The target is a bacteriocin immunity protein from Companilactobacillus suantsaicola, and the binder is a nanobody (VHH) of 114 residues.

Target sequence: MIKEVFMNQKEREKLMMDRLSKTYSDPEVKQDKQLSELILKAATDVDNGDDCNMVSSRLCRSMSLHAVLLNNENKSLPKAGLDLYNEIVHQKNIYDGIATAAFLSGIWFN

Starting nanobody: QVQLVESGGGLVQAEGSLRLSCLVSGDVDDLNTMGWYRQAPGKQREFVARIFTENLIDYADSVRGRFTISKDNSKKTLYLQMGSLQPEDTAVYYCRLRDGRTYWGQGTQVTVSS

Co-folded model of the target and the binder:
């Protein structure tokens, strides 16, 4: 948890990719084609050098929408998908907390 | 410094096979995301295949089922096994590595004659 706050870009990319890979390997996730495609898109974004916090934010939004659509069909996200969501939401909350603290302190932009 | 050297290209008849290799040299402890791209004359470079991790591999639709990407971390080598080759597979094939930044090889020519 605290370790994630002090990671460099290379370390953040490896952590994110490992999380995506674990989720992608889950048999129930493989049966959810839409979720599998969201994971592949996120991996592609990381590989292109996109900011991992932004990738996590976009992935969280997409997974939330997908979960709503599944609920409309009386389905739910696979557990591995929910676990991924909770891991990357936690990372997003840490990032948001740092940005807020830096902004209030005046450090963020100078 | 990191260098990527592709090999295994050549001239082959349609329906033939080739195996490309990409040797990674320099100061890289582990191979991270690696992939193959190709560029035919007059066209943009396009994605072919990519290993994000051993469990997360992606292929372009045009090569799925015909090409297989793999890597050997102990040999620092990425492979592309190309089967059922067609003239439209003719291109310079480039190896790519992402390890906090992006590295490209110089390419190897693959030519498929009918």
């Amino acid at each position: 948890m605290i370790k994630e706050v002090f990671m460099n870009q290379k370390e953040r990319e490896k952590l994110m990719m490992d999380r995506l890979s674990k989720t992608y390997s889950d048999p129930e996730v493989k049966q959810d084609k839409q979720l599998s495609e969201l994971i592949l898109k996120a991996a592609t974004d990381v590989d292109n050098g996109d900011d991992c916090n932004m990738v996590s934010s976009r992935l969280c939004r997409s997974m939330s929408l997908h979960a709503v659509l599944l609920n409309n069909e009386n389905k739910s996200l696979p557990k591995a998908g929910l676990d991924l969501y909770n891991e990357i939401v936690h990372q997003k909350n840490i990032y948001d907390g740092i940005a807020t603290a830096a902004f209030l302190s005046g450090i963020w932009f100078n | 410094q990191v260098q990527l050297v592709e090999s295994g290209g050549g001239l082959v008849q349609a329906e033939g096979s080739l195996r490309l290799s990409c040797l990674v040299s320099g100061d890289v402890d582990d191979l991270n995301t690696m992939g193959w791209y190709r560029q035919a004359p007059g066209k943009q470079r396009e994605f072919v295949a990519r290993i994000f991790t051993e469990n997360l591999i992606d292929y372009a639709d045009s090569v799925r089922g015909r090409f297989t990407i793999s890597k050997d971390n102990s040999k620092k080598t990425l492979y592309l096994q190309m089967g059922s080759l067609q003239p439209e597979d003719t291109a310079v094939y480039y190896c790519r590595l992402r390890d906090g930044r992006t590295y490209w090889g110089q390419g190897t020519q693959v030519t498929v004659s009918s």

The site is a helical surface that combines nonpolar target residues (M17, Y24, L40, A43) with charged ones (K10, E13, D47). Numbering runs sequentially along each chain rather than following an antibody scheme. All structures and rankings here are predictions of the interface, and none has been tested by experiment. Each candidate carries mutations in the current lead, initially the starting nanobody, and is compared with it.

## Candidate 1

L56F, in CDR2, is superior by the score and becomes the current lead. Leucine rests against target Y24 and L40, whereas phenylalanine also reaches target L20, S21, I39 and A43. The larger ring probably fills this mostly hydrophobic patch more completely.

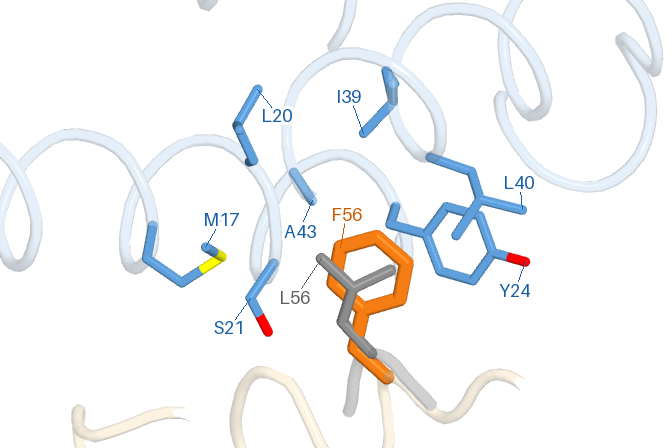
L56F beside target L20, Y24, I39 and L40, with the old side chain gray, the new one orange and target residues blue. Each close-up shows one of several predicted models, with close polar atoms joined by dashes; only those that persist from model to model count as bonds in the text.

## Candidate 2

With T33F in CDR1, the score is essentially unchanged, and the mutation is not kept. Threonine contacts only target D47, while phenylalanine extends to target E13, M17 and V46. The broader packing brings no evident benefit in this background.

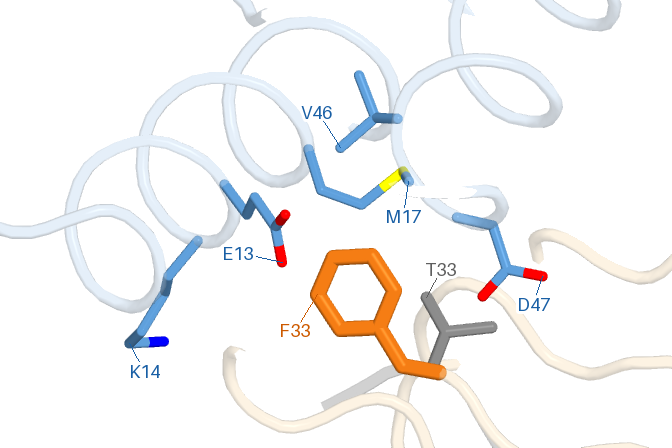
T33F with target E13, M17, V46 and D47.

## Candidate 3

F56N with R96Y is far inferior by the score. No reliable pose emerges, so the new contacts are unknown. The pair removes both the CDR2 ring from the hydrophobic patch and the CDR3 arginine that forms a salt bridge and a backbone hydrogen bond with target D47. Either loss could be responsible.

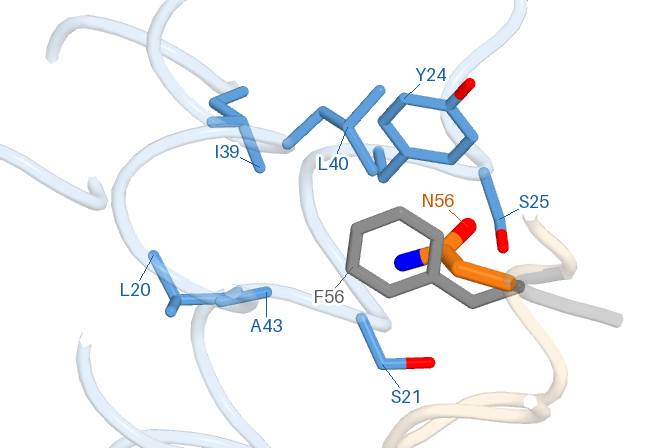
F56N laid onto the earlier design's pose, near target L20, Y24 and L40.

## Candidate 4

By the score, D29S with R50L is greatly inferior. In CDR1, serine gives up the salt bridge of D29 to target K14 and only grazes target K10. In CDR2, leucine lies against target D47 but cannot pair with its charge as arginine does. Losing these ion pairs is a plausible cause.

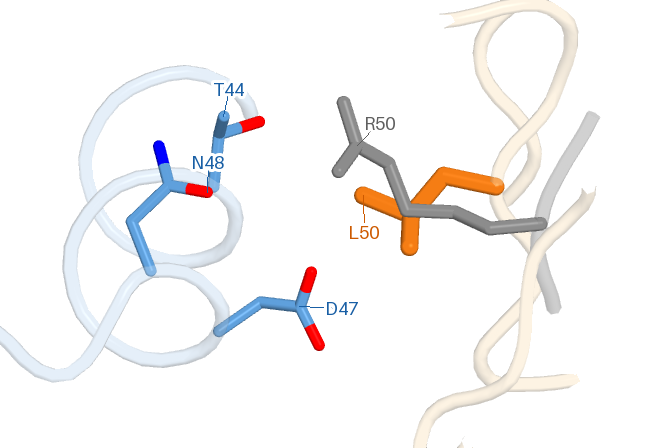
R50L with target T44, D47 and N48.

## Candidate 5

Combining F56Y with G100R in CDR3 gives a far inferior score. The pose shifts, and tyrosine retains only target L40 from the hydrophobic patch. Arginine meets target D18, whereas glycine merely brushes target Q9, K10 and E13. Binder F52 also leaves target M17. Either a hydroxyl in nonpolar surroundings or the added bulk in CDR3 could displace the nanobody.

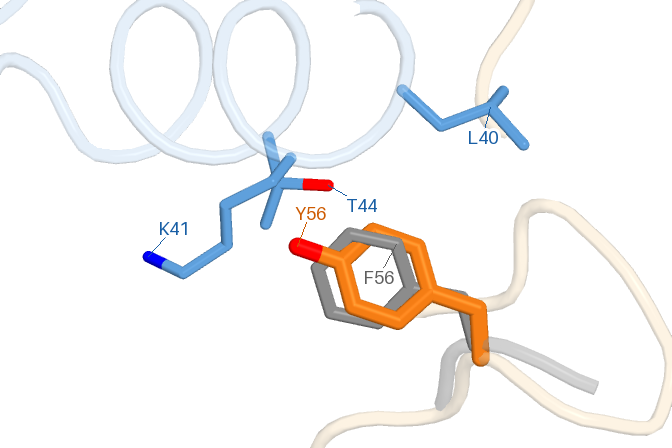
F56Y near target L40, K41 and T44, with the old binder laid onto the new pose.

## Candidate 6

N32Y in CDR1 and D99E in CDR3 are together inferior by the score. Asparagine scarcely reaches target K14, while tyrosine packs against it and hydrogen-bonds to target D18. Glutamate preserves the salt bridge to target K10. Binder F52 loses target T44, but the contacts do not clearly explain the decline.

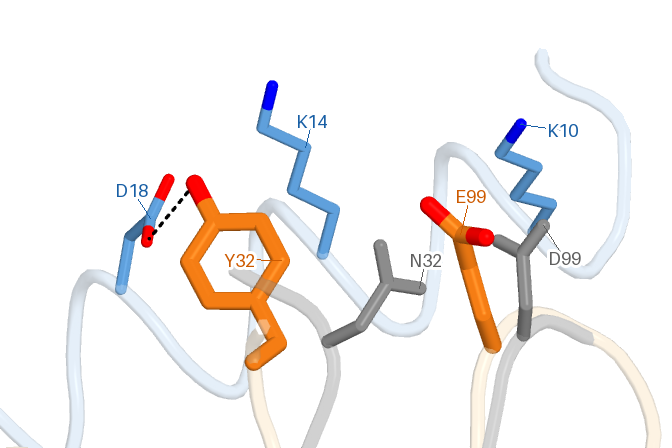
D99E and N32Y with target K10, K14 and D18.

## Candidate 7

The combination of T53S, F56L and G100S proves far inferior by the score. In CDR2, S53 keeps the hydrogen bond to target S21 but not the threonine's packing, and L56 gives up target S21, I39 and A43. S100 makes no lasting contact. Given candidate 1, losing the ring probably contributes.

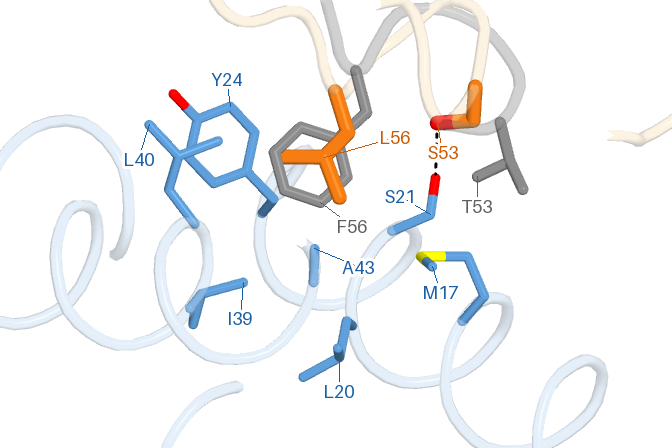
F56L and T53S with target S21, Y24, I39, L40 and A43.

## Candidate 8

The score places N32L with E54G as inferior to the current lead. L32 packs against target K14, and G54 in CDR2 skims target S21, where glutamate has no persistent contact. Meanwhile, binder F56 loses target L20. Glycine may loosen the loop that holds this ring, although the mutations are not separated.

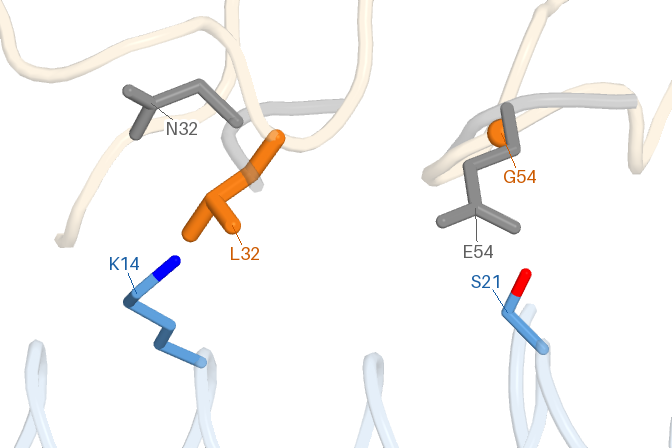
N32L and E54G with target K14 and S21.

## Candidate 9

R98K alone, in CDR3, is inferior by the score. Lysine maintains the salt bridge to target E13 but lacks the arginine's packing against target D47. In this background, conserving the charge appears insufficient.

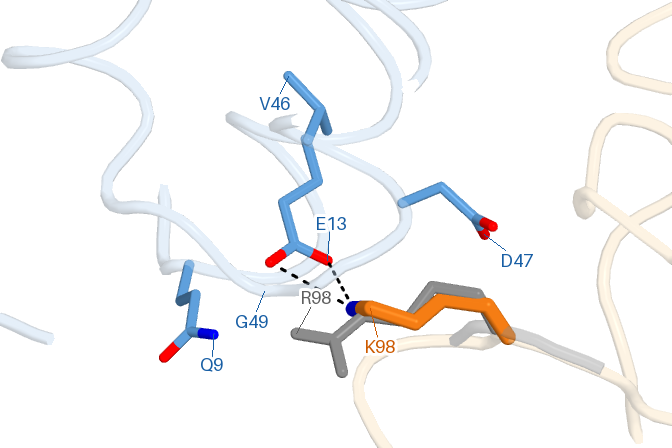
R98K with target E13, V46 and D47.

## Candidate 10

N32Y paired with T33F is superior by the score, and both pass into the current lead. Y32 exchanges a marginal contact with target K14 for packing on target M17 and D18 and a hydrogen bond to D18. F33 spreads from target D47 to E13, M17 and V46. Binder D29 gains a salt bridge to target K10, although binder T53 loses its hydrogen bond to target S21.

Since T33F alone is neutral, tyrosine makes the difference when F33 is present. The neighbouring rings may work together to cover the flexible, nonpolar side chain of target M17.

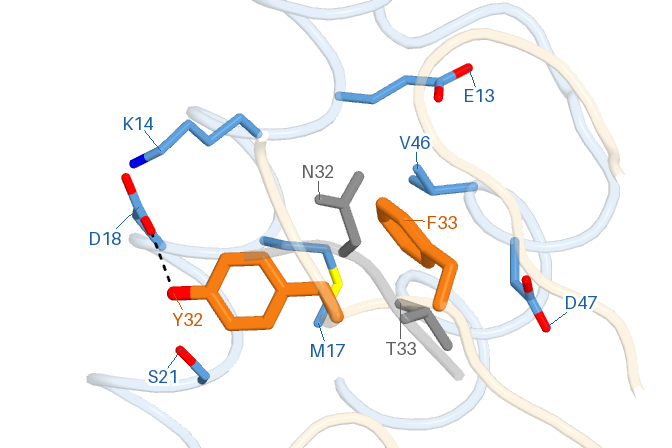
T33F and N32Y with target E13, M17, D18 and V46.

## Candidate 11

T53L with F56V yields a much inferior score. L53 packs on target S21, which threonine now hardly reaches, but V56 keeps only target S21 and Y24. Binder Y32 also loses target M17 and D18. Valine is hydrophobic, yet probably too short to span the patch.

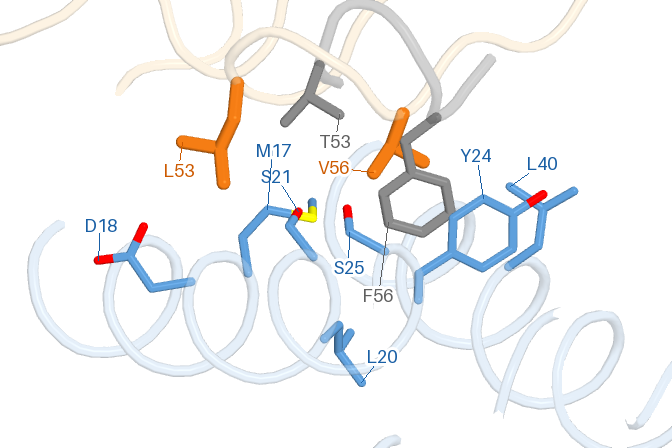
F56V and T53L with target L20, S21, Y24 and L40.

## Candidate 12

Y32D, F33I and F52M together are far inferior by the score. D32 trades the tyrosine's contacts with target M17 and D18 for a salt bridge to target K14, and I33 loses target E13. In CDR2, M52 holds target M17 but not A43, T44 or D47. The new ion pair seemingly cannot compensate for the lost aromatic packing.

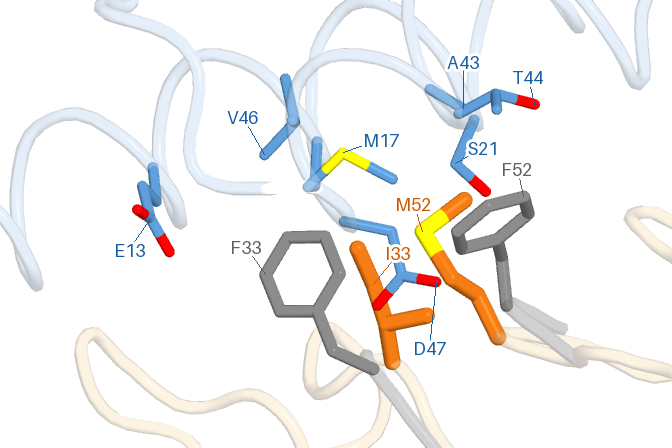
F33I and F52M with target M17, A43, T44, V46 and D47.

## Candidate 13

For D58N with R98S, the score is far inferior. The nanobody has no dependable predicted placement. In the current lead, D58 of CDR2 rests on target T44, while R98 pairs with target E13 and packs on D47. Serine can form no such salt bridge, which may matter, but the effect of D58N is unresolved.

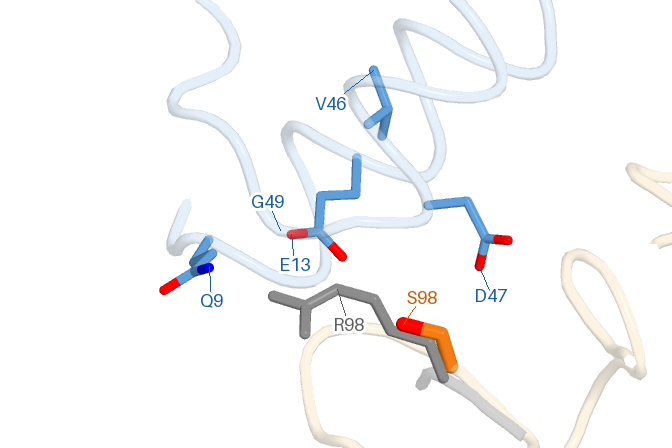
R98S laid onto the earlier design's pose, near target E13 and D47.

## Candidate 14

A candidate carrying F33L, R50N and F52L is greatly inferior by the score. Its pose is too uncertain to assign contacts. It lacks the rings that flank target M17, as well as the arginine that forms a salt bridge to target D47 and a hydrogen bond to target N48. Packing and charge pairing probably both suffer.

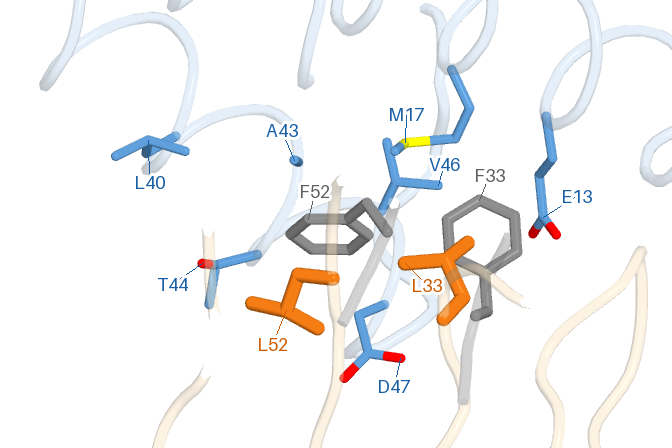
F33L and F52L with target M17, A43, V46 and D47.

## Candidate 15

By the score, T53S with R98K and R101P is superior, and it becomes the current lead. S53 restores the hydrogen bond to target S21. K98 retains both the salt bridge to target E13 and the packing on target D47 that it lacks in candidate 9. Binder F52 regains target L40, while binder F56 loses target M17.

Neither residue at CDR3 position 101 steadily contacts the target, so proline may act by restraining the loop. The gain cannot be assigned to any one mutation.

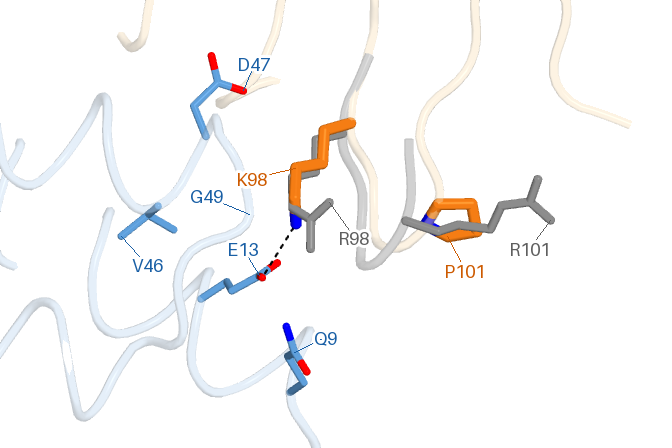
R98K and R101P with target E13, V46 and D47.

## Candidate 16

Reverting through Y32N and K98R leaves the score far inferior. N32 has no stable contact, forfeiting target M17 and D18, whereas R98 makes the same contacts as lysine. Binder R50 and D58 also lose target T44. Removal of the tyrosine is the likelier cause, though it is not isolated.

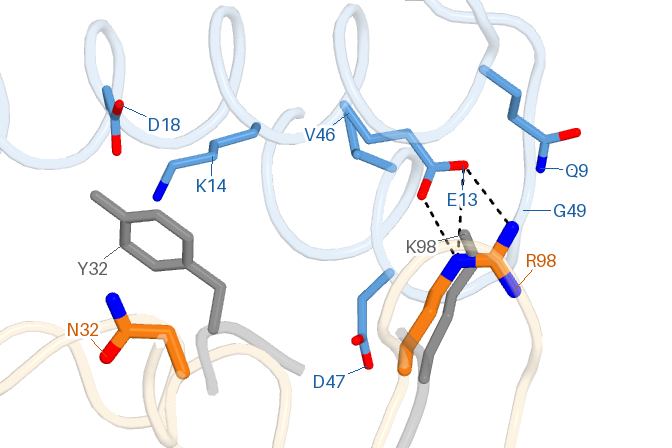
K98R and Y32N with target E13, D18 and D47.

## Best design and target preferences

Candidate 15 is the best design, carrying N32Y, T33F, T53S, L56F, R98K and R101P. It is far superior to the starting nanobody by the score, and its interface is predicted with confidence.

Final sequence: QVQLVESGGGLVQAEGSLRLSCLVSGDVDDLYFMGWYRQAPGKQREFVARIFSENFIDYADSVRGRFTISKDNSKKTLYLQMGSLQPEDTAVYYCRLKDGPTYWGQGTQVTVSS

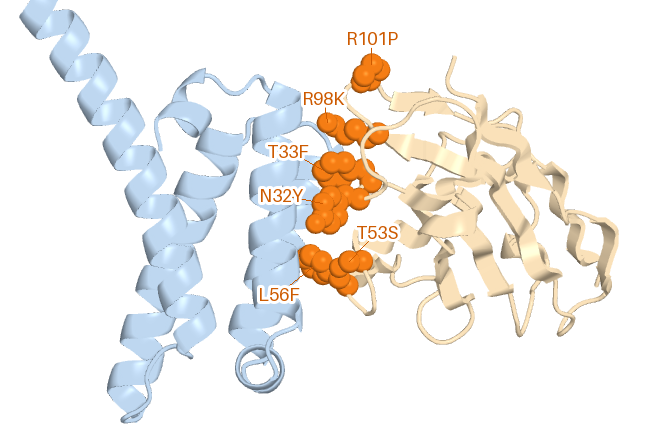
The final complex, with the target pale blue, the binder pale orange and side chains that differ from the start as orange spheres.

The predictions favor an aromatic core. Binder F56 covers the target patch formed by L20, Y24, I39, L40 and A43, and has the clearest individual support. Binder Y32, F33 and F52 surround target M17, with Y32 also hydrogen-bonding to target D18. A small hydroxyl side chain at binder position 53 suits target S21.

Around this core, the predictions favor complementary charges: binder R50 and R96 for target D47, a basic residue at binder position 98 for target E13, and binder D29 and D99 for target K10. The choice of lysine or arginine at position 98 appears to depend on the background.

The changes to avoid are smaller or more polar residues at position 56, loss of the other rings, and removal of the positive charges facing target E13 and D47. Most of these are tested only in combination, so their individual costs to predicted binding remain uncertain.